Engineer: The target is the nitrogen regulatory protein GlnK2 from Halobacteria: MSDADLPNDGGIKLVMAIIRPDKLADVKTALAEVGAPSLTVTNVSGRGSQPAKKSQWRGEEYTVDLHQKVKVECVVADTPAEDVADAIADAAHTGEKGDGKIFILPVENAIQVRTGKTGRDAV

The starting nanobody is: QVQLVESGGGLVQPGGSLRLSCAASGFHVRYRNLAWFRQAPGKEREGVSWLSGSDDSTTYVDSVKDRFTISRHNANNTVYLQMNMLKPEDTAIYYCAAVSILVSGTAASDFKYWGQGTQVTVSS

Folding the sequences together gives this model.
């Protein structure tokens, strides 16, 4: 079996998504349904196409152009990264500016800390 | 959970029109590359029309160009095939198909999700 016949061309992928905080629960459910092997969640702030909003501190107005988002990271080997990305997109969708973005990055290698397994077997 | 259900097929006279519908559930058609395939009796399944999810570009096999139009309606999660100026050689079972917006290709083997098909018969 050639690497081209394996999911992700025999490699490892990182699916990184920046999504609305209120979509995290739906995304977690969708990822479970496609068999996501791991999930890491980080609270982040980001700027995209959402309008800047005005805020006040001690009576002074200022502009806040970073918006609270959630970063979801899934490292996959046996699950096609495009299936994971599609599941996240479906679950996170509102149709409005600020829905976020999904990136698929190559993962050069992996080590499972408990066992010392490497590569696809570590994932 | 993912399902594609075609409807709108039937018997029509040469020169007539039909509009096929493909209702999707379990995913948003917005995040898919979409296609219609057809299979005539005794023949291989062949591609008819394709809609790119990323830029809404459309492609058609030469035999249906300027007669068929693929489209989608995101709000009702439905893919359409408008078929005009129908000919007897258009007689086939028509299948709706979908694949990740990230997967390129036009062959049947490139598509992951399929409907059950709807019969279109063009006959006097």
């Amino acid at each position: 079996m050639s690497d081209a016949d394996l999911p992700n061309d025999g490699g490892i992928k990182l699916v990184m998504a920046i999504i609305r905080p209120d979509k995290l629960a739906d995304v977690k459910t969708a990822l479970a349904e496609v068999g996501a092997p791991s999930l890491t969640v980080t609270n982040v702030s980001g700027r995209g196409s959402q309008p800047a909003k005005k805020s006040q501190w001690r009576g002074e107005e200022y502009t806040v152009d970073l918006h609270q988002k959630v970063k979801v990271e899934c490292v996959v080997a046996d699950t096609p990264a495009e299936d994971v990305a599609d599941a996240i997109a479906d679950a996170a969708h509102t149709g409005e500016k600020g829905d976020g973005k999904i990136f698929i990055l190559p993962v050069e290698n992996a080590i499972q800390v408990r066992t010392g397994k490497t590569g696809r077997d570590a994932v | 959970q993912v399902q594609l259900v075609e409807s709108g097929g039937g018997l029509v006279q040469p020169g007539g029109s039909l509009r096929l519908s493909c209702a999707a559930s379990g995913f948003h058609v917005r995040y898919r590359n979409l296609a219609w395939f057809r299979q005539a009796p005794g023949k291989e399944r062949e591609g008819v029309s394709w809609l790119s999810g990323s830029d809404d570009s459309t492609t058609y096999v030469d035999s249906v160009k300027d007669r068929f139009t693929i489209s989608r309606h995101n709000a009702n999660n439905t893919v359409y095939l408008q078929m005009n100026m129908l000919k007897p050689e258009d007689t086939a079972i028509y299948y709706c198909a979908a694949v990740s917006i990230l997967v390129s290709g036009t062959a049947a083997s490139d598509f992951k999700y399929w409907g059950q098909g709807t019969q279109v018969t063009v006959s006097s």

Analyst: All structures and outcomes here are model predictions, not laboratory measurements.

Engineer: With each chain numbered sequentially, what does R32T in the binder's CDR1 do?

Analyst: It is predicted to bind far worse than the starting design, our baseline. R32 lies against D86 and forms a salt bridge with D90, both on a target helix. Threonine is short and uncharged, so it probably cannot replace that pairing, and the variant has no reliable placement on the target.

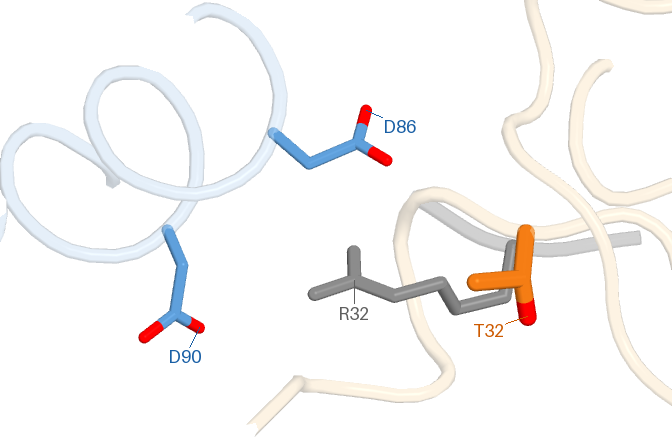
R32T is shown beside target D86 and D90, with the old side chain gray, the new one orange and target residues blue. In every panel, a dashed line is a polar contact in that particular model; a bond that most other predictions lack is treated as absent in the text.

Engineer: What about R30Y+V99G+V103I+K112R, spanning CDR1 and CDR3?

Analyst: That ranks far worse. In the baseline, R30 grazes target H93, V99 has no consistent contact, V103 rests on target E82, and K112 forms a salt bridge with target D83. The variant's position is too uncertain to read new contacts, and none of the four edits can be singled out.

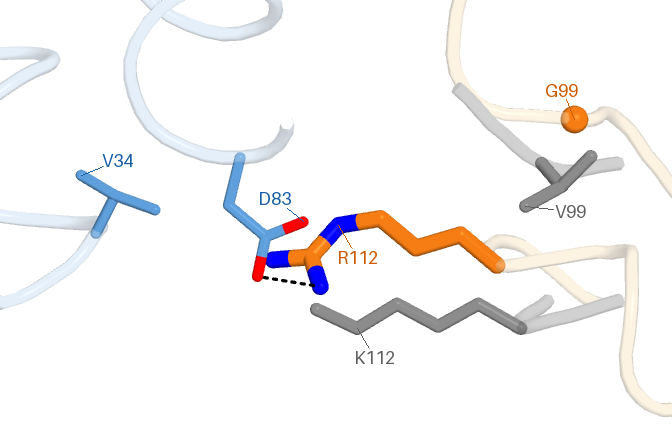
K112R and V99G are shown with target V34 and D83.

Engineer: How does H28R in CDR1 fare?

Analyst: It outperforms the baseline in silico and is carried forward. H28 sits against target D90 and H93, and its backbone hydrogen-bonds to D90. Arginine keeps all of that and adds a hydrogen bond to the backbone of D90. Its long side chain is rich in donors, and the added bond plausibly explains the gain.

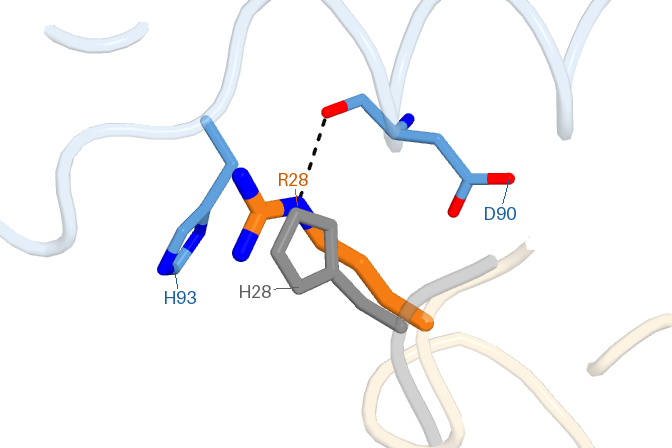
H28R is shown next to target D90 and H93.

Engineer: With R28 in place, what happens with V103I in CDR3?

Analyst: The variant ranks far worse, so valine stays. V103 contacts E82 on the target helix, whereas with isoleucine no dependable bound arrangement emerges. The edit adds just one methylene group, and the contacts do not explain so large a drop.

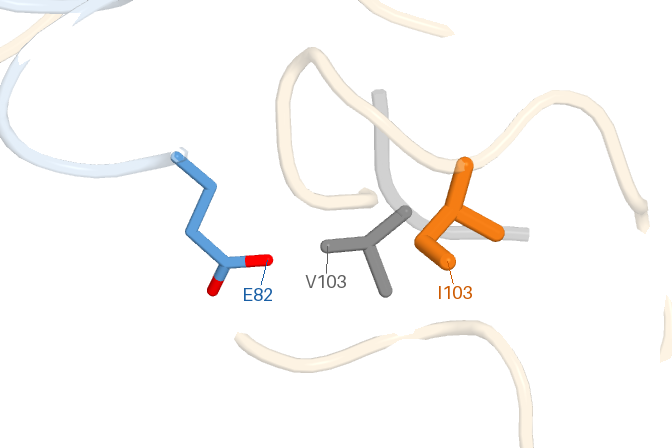
V103I is shown with target E82.

Engineer: And R30L in CDR1?

Analyst: This one is predicted to bind better, making H28R+R30L the baseline. R30 has no lasting target contact in the H28R design, and leucine only brushes H93, in a target loop. Trading a flexible, charged side chain for a smaller hydrophobic one may suit this edge of the interface, but so faint a contact leaves the cause unclear.

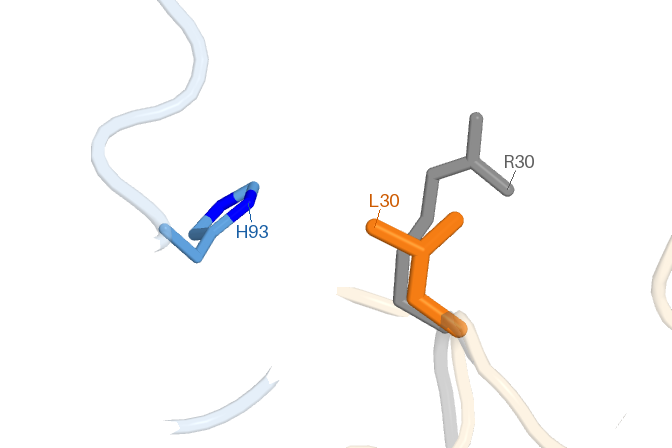
R30L is shown near target H93.

Engineer: What does Y31W do at the neighboring position?

Analyst: It underperforms in silico by a wide margin. Y31 lies against target A89 and D90 and hydrogen-bonds to H93. Tryptophan touches all three but lacks that bond, and binder R28 also loses the hydrogen bond from its backbone to D90. The larger ring may keep CDR1 from seating as before.

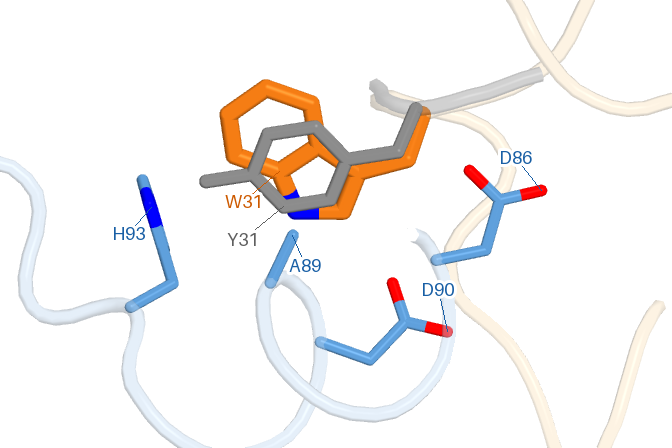
Y31W is shown among target D86, A89, D90 and H93.

Engineer: How about Y31I?

Analyst: It also ranks far worse, and Y31 stays. Where tyrosine contacts target A89, D90 and H93, the isoleucine variant cannot be placed with confidence. A branched aliphatic side chain offers neither a flat ring nor a hydroxyl, which suggests that hydrophobicity alone is insufficient here.

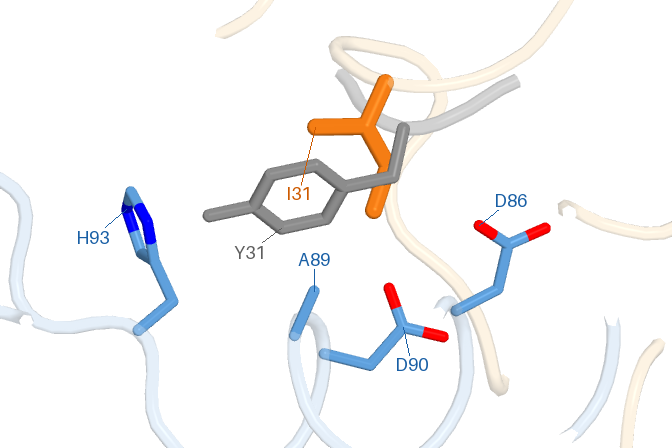
Y31I is overlaid on the earlier design's pose, with target D86, A89, D90 and H93.

Engineer: What comes of A108P in CDR3?

Analyst: It ranks about the same and is not adopted. Neither alanine nor proline makes a persistent contact with the target. Proline restricts the backbone, and this part of the loop seems to accept that without evident benefit.

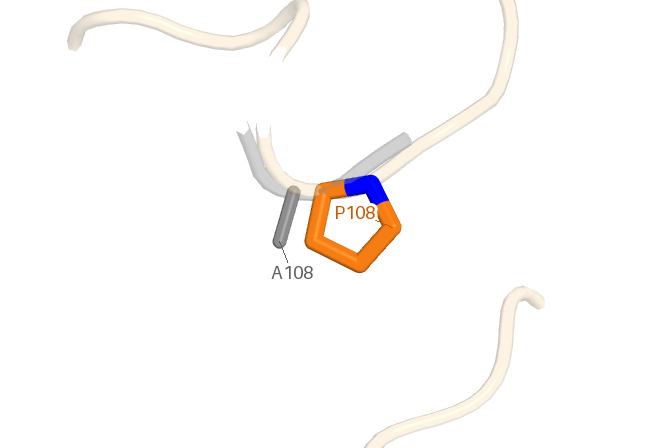
A108P is shown with no target residue close enough to be drawn.

Engineer: What does V103I do now that the baseline includes L30?

Analyst: This time it performs about level with the baseline in silico, and valine is retained. Both side chains rest on target E82, although binder S100 stops packing against that residue in the variant. Only R30L separates this from the earlier V103I variant, so the edit's predicted effect appears to depend on its background, for reasons the contacts do not reveal.

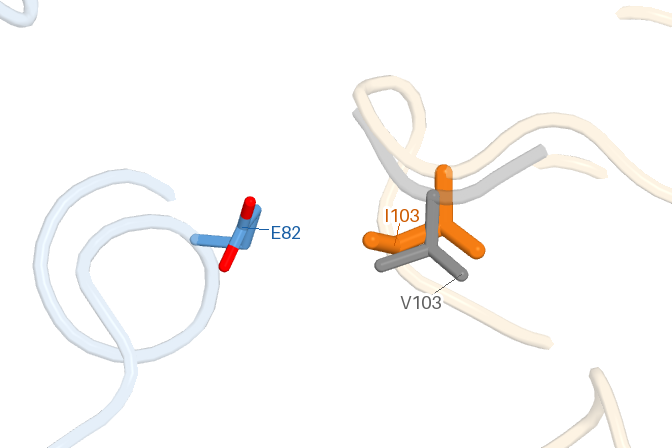
V103I is shown beside target E82.

Engineer: How does L30F+Y31P+R32K+L102H compare, with three edits in CDR1 and one in CDR3?

Analyst: It is predicted to bind far worse. The baseline's L30, Y31 and R32 together reach target D86, A89, D90 and H93, while L102 leans on target E82. The variant yields no trustworthy complex. Proline removes a ring suited to flat packing, and lysine keeps the charge with fewer hydrogen-bond donors, but the individual effects cannot be separated.

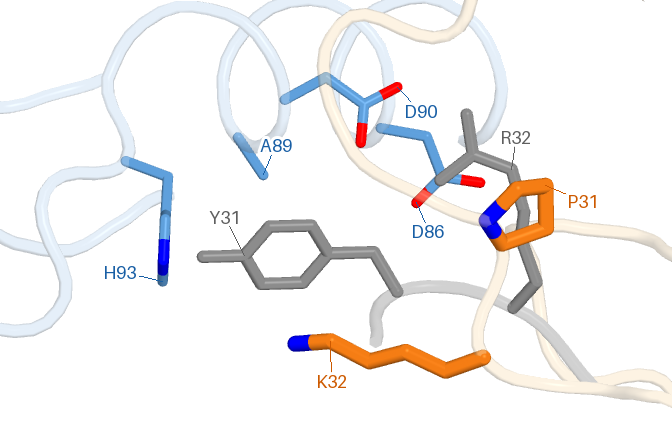
Y31P and R32K are overlaid on the earlier design's pose, with target D86, A89, D90 and H93.

Engineer: And R32L alone?

Analyst: That ranks far worse, with no well-defined position on the target. Leucine has more hydrophobic bulk than threonine and might imitate arginine's packing against target D86, but it cannot form the salt bridge to D90. Both results point toward a need for a long, positive side chain beside these aspartates.

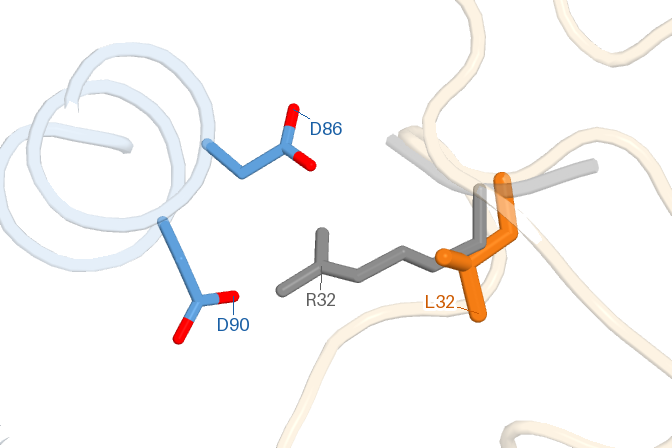
R32L is shown with target D86 and D90.

Engineer: What about Y31F+S52R+V103I+A108P, which involves all three CDRs?

Analyst: It outperforms the baseline in silico, and all four edits are carried forward. F31 keeps tyrosine's contacts with target A89 and D90, and packs against H93 instead of hydrogen-bonding to it. Binder L30 now settles against H93 too. I103 meets target E82 as valine does, while binder S100 loses its packing there. Positions 52, in CDR2, and 108 have no stable target contact before or after. Closer packing around H93 could explain the gain, but no variant isolates Y31F or S52R, so the credit belongs to the combination.

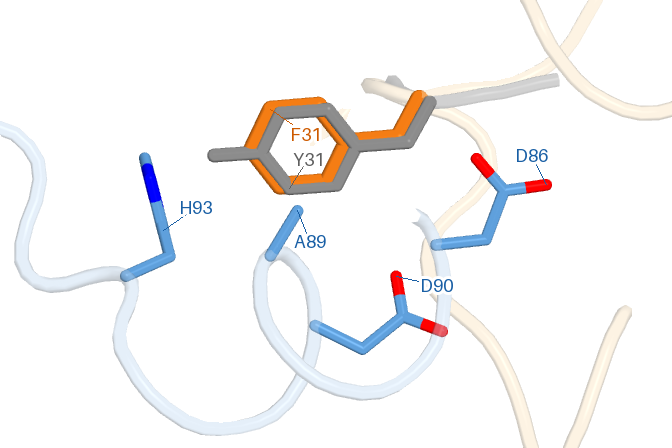
Y31F is shown among target D86, A89, D90 and H93.

Engineer: From that baseline, what does F31Q do?

Analyst: Predicted binding is far worse. Phenylalanine covers target A89, D90 and H93, whereas glutamine packs only against A89 and adds a hydrogen bond to the backbone of D90. That bond apparently does not make up for the broad surface of the ring.

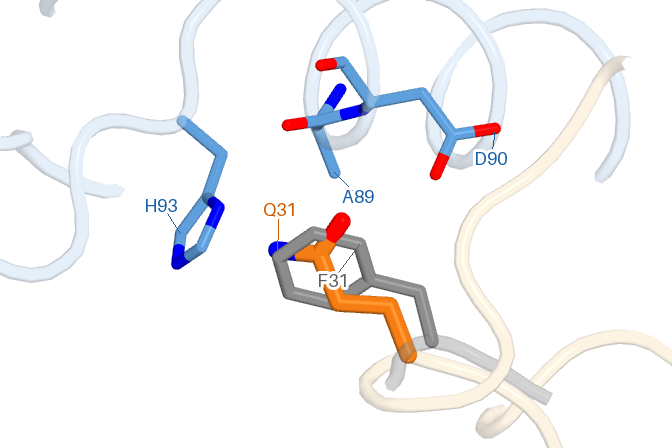
F31Q is shown with target A89, D90 and H93.

Engineer: How does I101H in CDR3 turn out?

Analyst: It underperforms heavily in silico. I101 only skims target D86. Histidine packs against target E82 and D86 and hydrogen-bonds to D83, and the backbone of binder L102 gains a bond to D86. However, the binder shifts: R28 loses both hydrogen bonds to target D90, and F31 comes away from A89. The new CDR3 contacts seem to cost more valuable ones in CDR1.

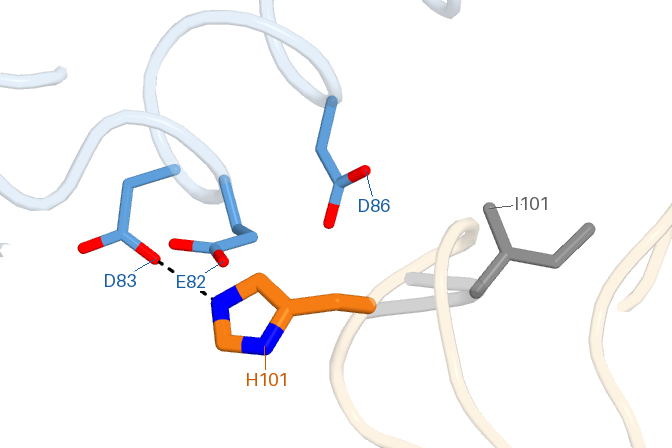
I101H is shown beside target E82, D83 and D86.

Engineer: What is the result for R28K+L30R+R32Y+I103V, across CDR1 and CDR3?

Analyst: It ranks far worse, and its placement is unresolved. The edits replace R28, which bonds to target D90, along with L30 against target H93 and I103 against E82. They also remove R32, which in this baseline forms salt bridges with both D86 and D90. Losing that arginine is a plausible contributor, given the single edits there, but the other three may matter too.

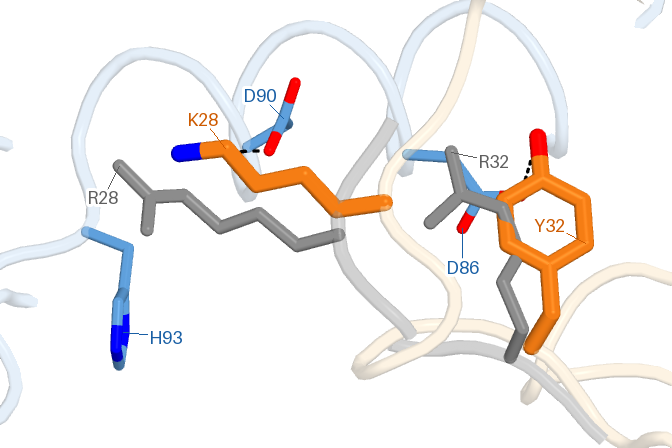
R28K and R32Y are shown with target D86, D90 and H93.

Engineer: And R32V in CDR1?

Analyst: The variant is predicted to bind far worse, so R32 stays. Arginine lies along target D86 and pairs with both D86 and D90, while the valine variant has no credible docked position. A short, neutral side chain presumably cannot satisfy either carboxylate, in keeping with threonine and leucine.

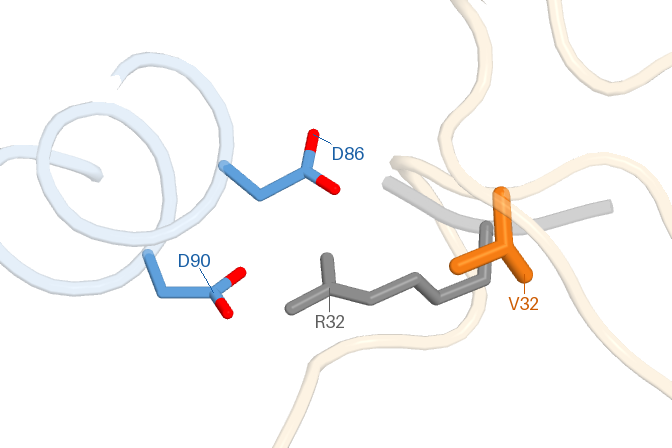
R32V is shown next to target D86 and D90.

Engineer: Which design is best overall?

Analyst: The one carrying H28R+R30L+Y31F+S52R+V103I+A108P. It ranks far better than the start, and its interface is predicted with moderate confidence. Its sequence is: QVQLVESGGGLVQPGGSLRLSCAASGFRVLFRNLAWFRQAPGKEREGVSWLRGSDDSTTYVDSVKDRFTISRHNANNTVYLQMNMLKPEDTAIYYCAAVSILISGTAPSDFKYWGQGTQVTVSS

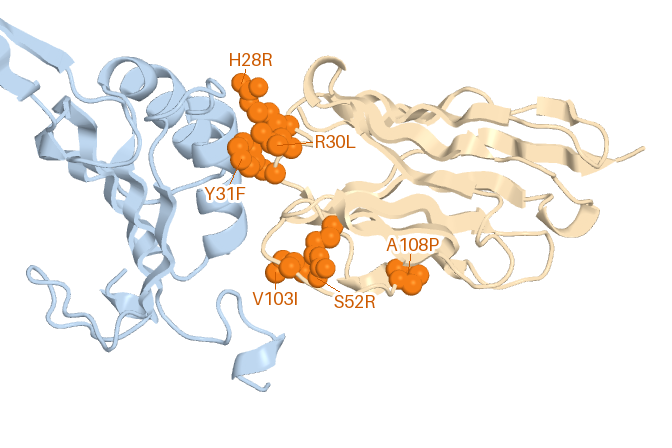
The whole final complex is shown with the target pale blue, the binder pale orange and side chains that differ from the start as orange spheres.

Engineer: What does this target want from a binder?

Analyst: The predictions favor positive charges and hydrogen-bond donors along the target's acidic helix, with hydrophobic packing beside them. In CDR1, that means R32 pairing with target D86 and D90, and R28 hydrogen-bonding to D90. Binder position 31 favors a single aromatic ring, phenylalanine or tyrosine, over target A89, D90 and H93, with leucine at binder position 30 next to H93.

In CDR3, S100 hydrogen-bonds to target D86, L102 and I103 rest on E82, and K112 pairs with D83. Preferences there are less certain, since positions 100, 102 and 112 are never edited alone and isoleucine at 103 shows no advantage by itself.

The predictions argue against neutral replacements for R32, against tryptophan, isoleucine or glutamine at position 31, and against extra CDR3 contacts that come at the expense of CDR1's hold on target A89 and D90.